User: The target is a bacterial EPS-associated MarR family transcriptional regulator.

Target sequence: MNESTQFRILKYIHDNPRVTQRELAGITGASLGKVNYCLRALADRGLVKISNFKKSQNRRAYIYKLTPRGIDEKIRLTSRFLQIKIKEYEALKAEIQDLQEELEYAHNKD

Starting binder: HRSFSSRDRRLIRRIKRRMRRRLARIRADFREILEAFQESGGDGEEEIRLIRELMAEIEALLVELS

Predicted structure:
Amino acid sequence: MNESTQFRILKYIHDNPRVTQRELAGITGASLGKVNYCLRALADRGLVKISNFKKSQNRRAYIYKLTPRGIDEKIRLTSRFLQIKIKEYEALKAEIQDLQEELEYAHNKD
Amino acid sequence: HRSFSSRDRRLIRRIKRRMRRRLARIRADFREILEAFQESGGDGEEEIRLIRELMAEIEALLVELS
């Protein structure tokens, strides 16, 4: 489970305890199976409490709630995800600057 | 003197479009992280300021790449 998917799941569960796994798949861009796996892993780690009830004979509905440990992990992951994204941005910014310098050099080389 | 061919100009536009898409994805991630800090309350004031500065830089780069 990548940190982007984990961050988004924890964030949306915290704000939306009744979010469906299909909605989480749309929000994260992950497959429904990946979302299901991630939610079970988070529950196994004691970060998320999953309550369920029978919606119909063949369907179950779930309610998700972050535990205190889950809230702490969300905060930690927010900071870590920020650091990862800053590094990604700095690398892309350098790529853009290199392109611009090359274009300016080629334009001015007369 | 040196100048760009029509093929070179098309390639440069394609590269810039790809860079703009990558910037937009990073900007979206920064927005989500910003919201998470704002929702947490208390801590994160320095991070919020930094994220806002980075998002402003991205907006400027998107204009430059347009």

Model: The structures and binding outcomes here are all predictions, with no measured affinities behind them.

User: Binder I33 packs on target F7, F81, L82 and K85, E47 lies against L82, and L50 grazes I86. Is I33K+E47I+L50Y predicted to out-bind the reference, our starting design?

Model: No, it falls far short, and no reliable complex emerges. A charge among hydrophobic residues or a bulky tyrosine could be disruptive, but the mutations may also do their harm only in combination.

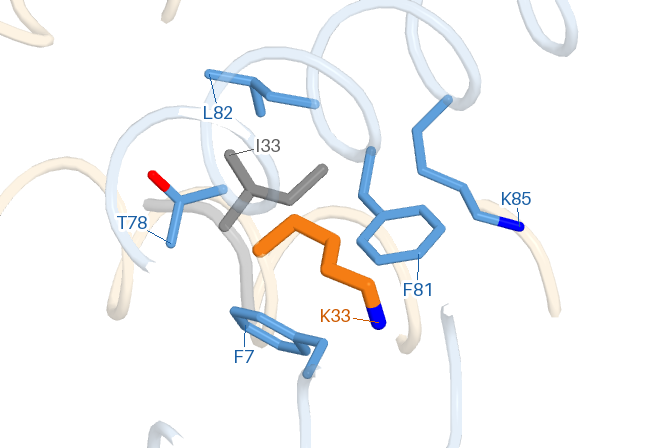
I33K beside target F7, T78, F81, L82 and K85, with the old side chain gray, the new one orange and target residues blue. Dashes in these pictures mark polar contacts in a single prediction; the text goes by what most predictions agree on, which may be fewer bonds.

User: Binder E32 pairs with target R8, F37 rests on T78 and L82, and L54 on I86 and Y89. Is E32D+F37H+L54M a predicted improvement or regression?

Model: Neither; it performs on par. D32 trades the salt bridge for contact with target K11, H37 keeps only T78, and M54 holds both partners. Methionine seems a fair substitute for leucine here.

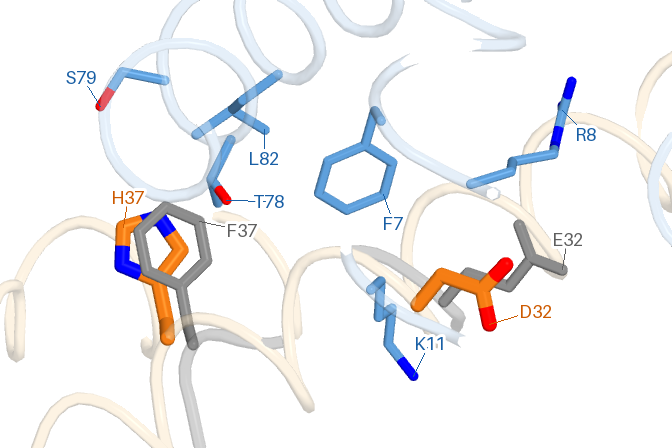
E32D and F37H with target F7, R8, K11, T78, S79 and L82.

User: Binder H1 hydrogen-bonds to target D110, I33 sits in its largely hydrophobic patch, and E39 lies near the like-charged D15. What is the expected outcome of H1Q+I33K+E39K?

Model: Likely comparable to the reference. Q1 touches target H107, and K33 still packs on F7 and F81, so I33K need not wreck the complex. K39 swaps one repulsion for another, near target R8, which loses its salt bridges to binder D29 and E32.

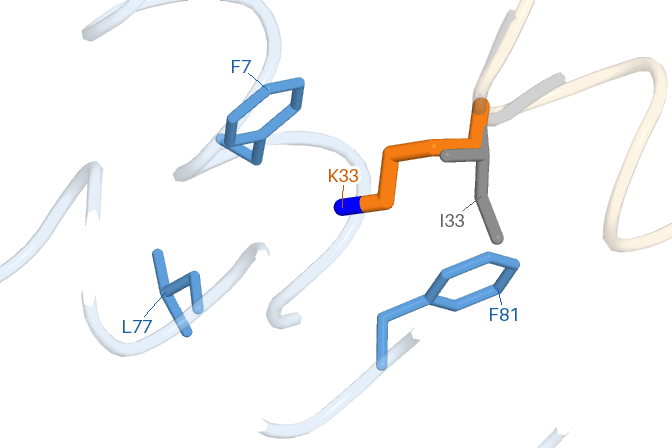
I33K near target F7, L77 and F81, with the old binder laid onto the new pose.

User: Binder R22 contacts target L92 and pairs with E95, E39 is near D15, and E57 bonds to Y89 and K93. Should we expect R22S+E39L+E57G to improve binding?

Model: No, expect no meaningful change. S22 and G57 give up their salt bridges, while L39 packs on target D15. Either those bridges matter little or relieving the repulsion offsets their loss.

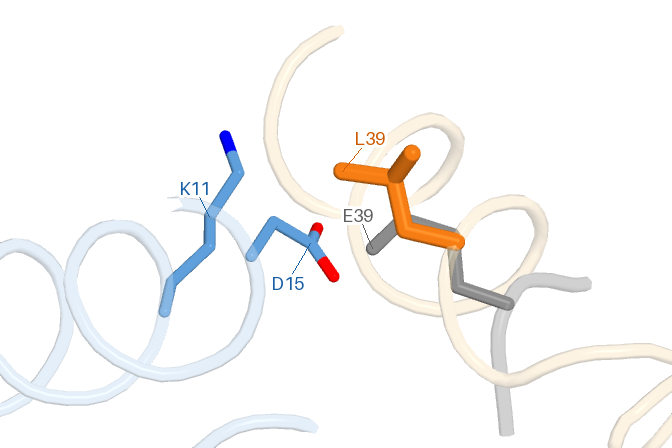
E39L with target K11 and D15.

User: Binder H1 bonds to target D110, F4 packs on L103 and A106, and F37 on T78 and L82. Does H1M+F4M+F37W give the target a stronger predicted partner?

Model: No, an equivalent one. M1 lies against target D110, M4 only brushes L103, and W37 covers T78 and S79. Position 37 apparently has room for a larger ring.

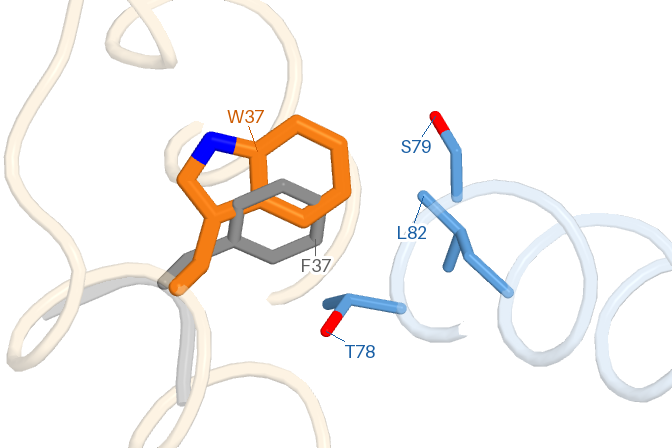
F37W with target T78, S79 and L82.

User: Binder E32 pairs with target R8, A36 nestles against F7, K11 and T78, and F37 meets T78 and L82. Would E32Q+A36S+F37Y be a stronger or weaker candidate?

Model: Neither; it is predicted to be equivalent. Q32 loses the bridge, Y37 keeps the packing, and S36 adds hydrogen bonds to target K74 and T78. Binder E39 also pairs with K11. Serine is probably small enough to fit, though the new bonds bring no net gain.

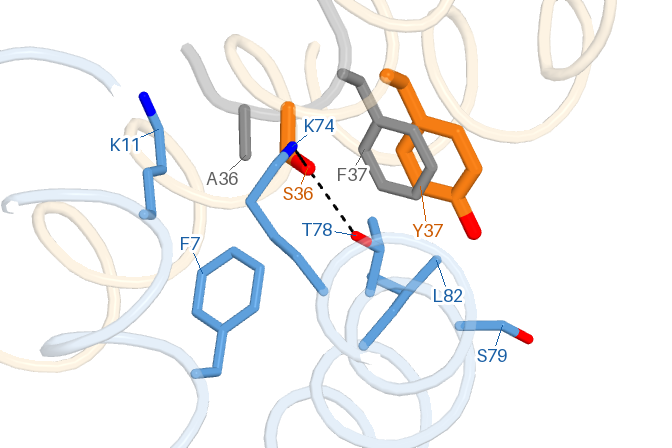
A36S and F37Y with target F7, K11, K74, T78, S79 and L82.

User: Binder R22 meets target L92 and E95, E57 bonds to Y89 and K93, and I58 leans on Y89. Can R22L+E57V+I58V out-bind the reference in the predictions?

Model: No, it ties. L22 packs on target L92 and both valines on Y89, which loses touch with binder L23 and L61. A second tie without the salt bridges at 22 and 57 suggests they are dispensable.

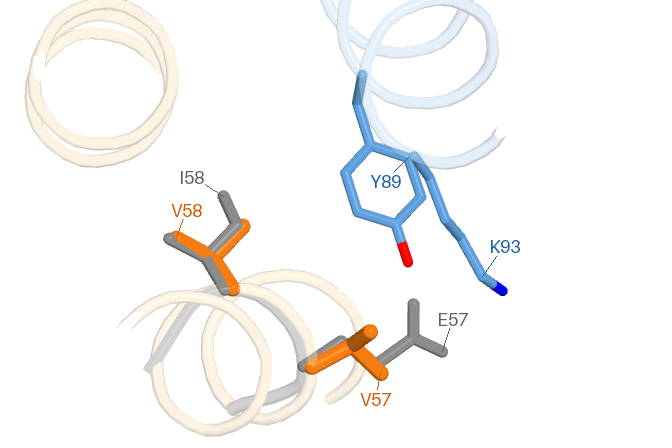
E57V and I58V with target Y89 and K93.

User: Binder I15 grazes target L99, K16 grazes L99 and L103, and L50 just reaches I86. Is I15T+K16R+L50A an expected improvement or regression?

Model: Neither; it comes out level. T15 and R16 skim target L99, and A50 makes no lasting contact. These fringe positions probably had little to lose.

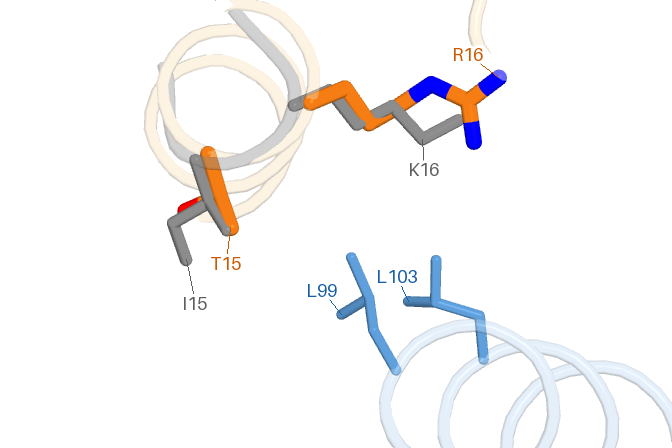
K16R and I15T with target L99 and L103.

User: Binder I12 packs on target L103, M19 on E95, I96 and L99, and F30 on L82, K85, I86 and Y89. What outcome is expected for I12W+M19V+F30K?

Model: Likely severely impaired, with no dependable binding arrangement. Lysine in place of a central aromatic ring is a plausible cause, since burying charge is costly, but the bulkier W12 and shorter V19 could also contribute.

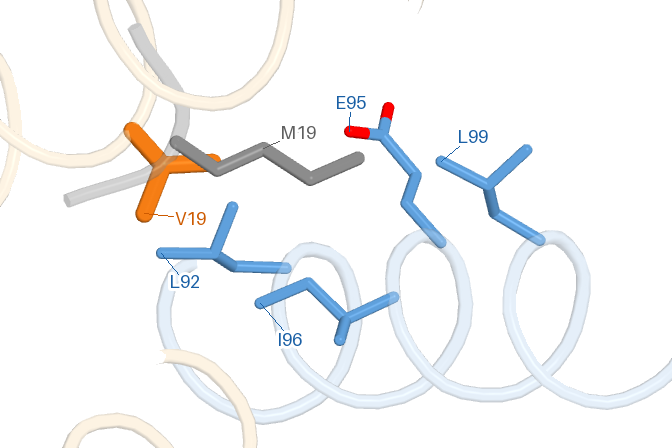
M19V with target L92, E95, I96 and L99.

User: Binder F30 has those same partners, E47 touches target L82, and L61 packs on Y89, K93 and I96. With F30L+E47V+L61K, should we expect improvement?

Model: No, expect much the same binding. L30 only brushes target L82 and K85, V47 grazes L82, K61 keeps only K93, and nearby packing thins. Position 30 seems able to manage without a ring, at least with a hydrophobic replacement.

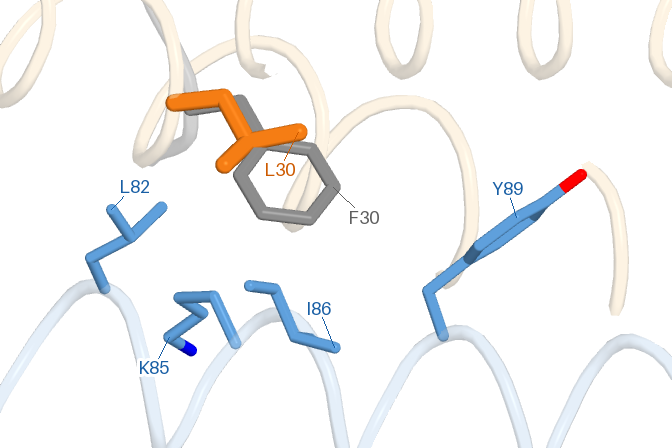
F30L with target L82, K85, I86 and Y89.

User: Binder A36 sits against target F7, K11 and T78, E64 hydrogen-bonds to Q100, and L65 packs on I96. Is A36L+E64Q+L65Y predicted to make a stronger partner?

Model: No, a weaker one. L36 and Y65 keep their neighbors, while Q64 hardly reaches target Q100. Binder D29 and E32 lose their bridges to R8, and E35 its bridge to K11. Leucine may be too large where alanine and serine fit, nudging the helix away, though its effect is not isolated.

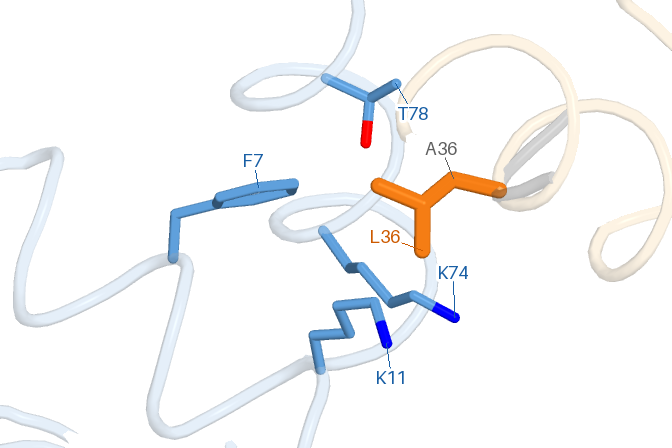
A36L with target F7, K11, K74 and T78.

User: Binder H1 bonds to target D110, F37 packs on T78 and L82, and E39 is close to D15. Would H1N+F37Y+E39K be a stronger or weaker candidate?

Model: Stronger, the prediction suggests, so this mutant becomes the reference. N1 grazes target H107, Y37 retains the packing, and K39 forms a salt bridge with D15. Turning repulsion into attraction plausibly helps, but E39K and F37Y each appeared in a tie, so the combination may matter.

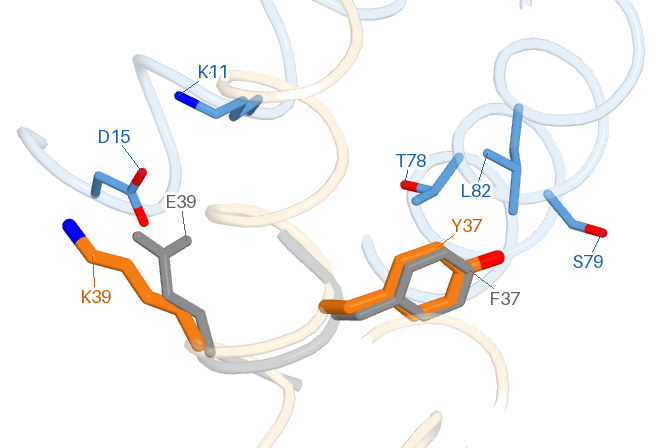
F37Y and E39K with target K11, D15, T78, S79 and L82.

User: Binder K39 now pairs with target D15, E47 touches L82, and E64 bonds to Q100. Is K39Q+E47L+E64N predicted to out-bind the new reference?

Model: Yes, it is, and these mutations carry forward too. Q39 hydrogen-bonds to target D15, K74 and the backbone of K11, and packs against K11, H14 and D15. Binder Y37 gains a hydrogen bond to S79, while L47 and N64 only skim their partners. A neutral amide that both donates and accepts hydrogen bonds probably suits this mix of charges, although Q39 is not tested alone.

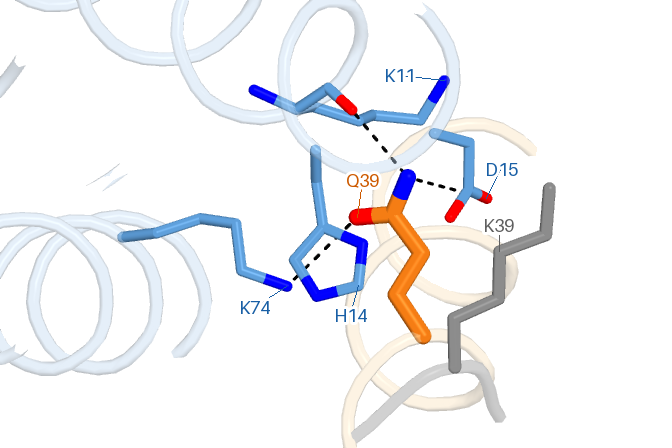
K39Q with target K11, H14, D15 and K74.

User: Binder I15 grazes target L99, L23 packs on Y89, L92 and I96, and D29 pairs with R8 and K85. Is I15L+L23N+D29Y a predicted improvement or regression?

Model: A large regression, leaving no credible complex. N23 would put a polar group against a hydrophobic patch, and Y29 cannot form salt bridges. Either seems a likelier cause than the mild change at 15.

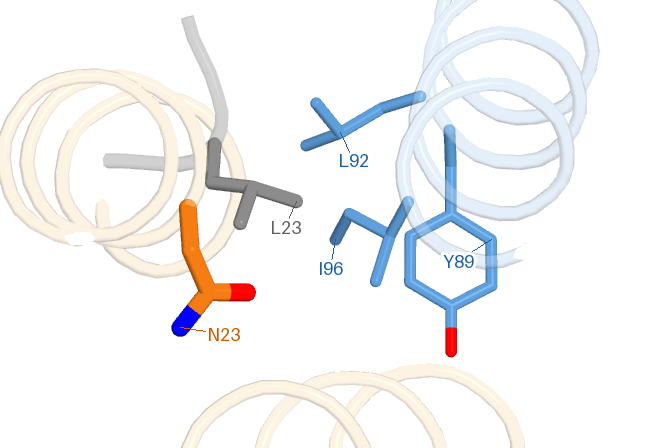
L23N with target Y89, L92 and I96.

User: Binder S5 and R27 make no stable target contact, while I33 packs on target F81, L82 and K85. What is the expected outcome of S5A+R27K+I33T?

Model: Likely impaired relative to the reference. A5 and K27 stay clear of the target, and T33 contacts T78 and L82. Binder Y37 and S40 gain contacts, but F30 loses target L82, and F4 loses L103 and A106. Threonine may be too short to cover F81, which both isoleucine and lysine can reach.

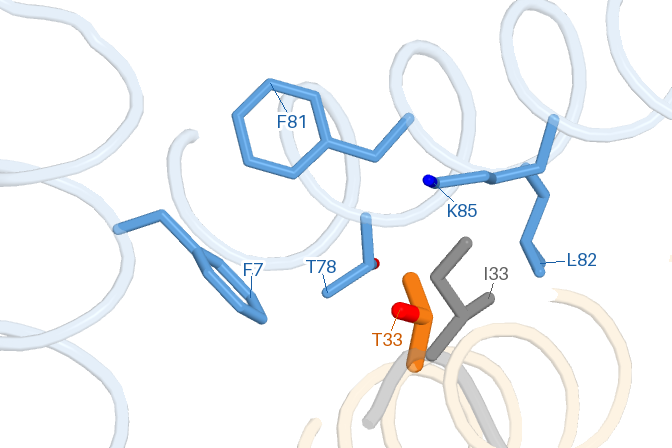
I33T with target F7, T78, F81, L82 and K85.

User: Binder R2 brushes target A106, H107 and K109, F4 packs on L103 and A106, and E32 pairs with R8. Should we expect R2S+F4Y+E32L to improve binding?

Model: No, expect a decline. S2 loses contact, Y4 keeps only target L103, and L32 lies against K11. Binder Y37 loses its bond to S79, and Q39 its hold on K11. Earlier mutants tie without the R8 bridge, so disturbance around 37 and 39 may matter more.

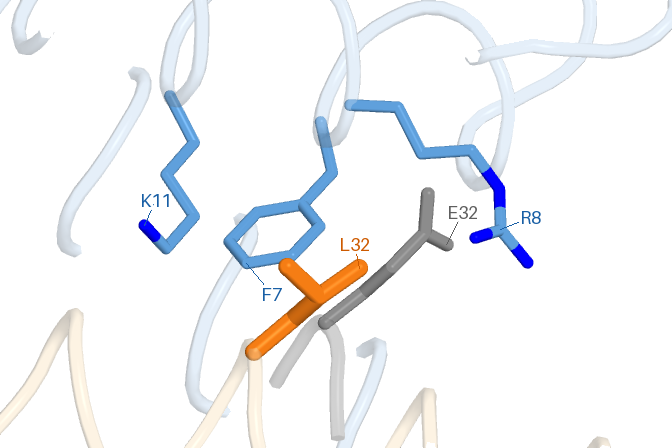
E32L with target F7, R8 and K11.

User: Which design is best overall, and what does this target want?

Model: The best predicted binder carries H1N+F37Y+E39Q+E47L+E64N relative to the start: NRSFSSRDRRLIRRIKRRMRRRLARIRADFREILEAYQQSGGDGEELIRLIRELMAEIEALLVNLS

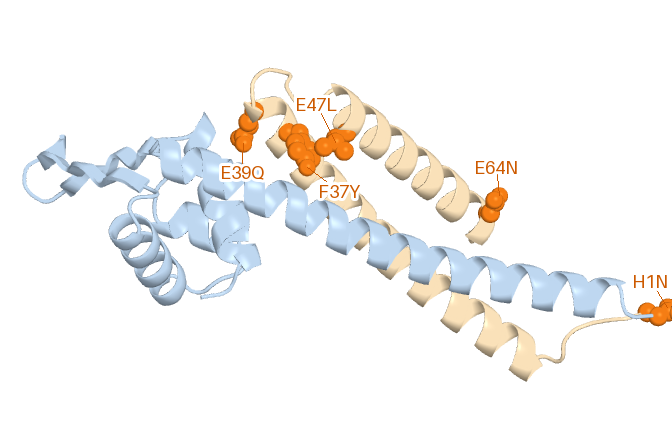
The whole final complex, with the target pale blue, the binder pale orange and side chains that differ from the start as orange spheres.

The predictions favor a hydrophobic stripe along the target helix running from T78 to L103. Binder M19, L23, I26, F30 and I33 supply its core, backed by L54, I58 and L61. Beside it they favor a small residue at 36, a ring such as tyrosine at 37, and glutamine at 39 to bond with target K11, D15 and K74. Acidic binder residues at 29, 32 and 35 complement target R8, K11 and K85, while positions 1, 15, 22 and 57 appear tolerant.

Since every mutant combines mutations, the cautions are inferences: avoid charged or polar residues at 23 and 30, a short polar one at 33, bulk at 36, and tyrosine in place of D29.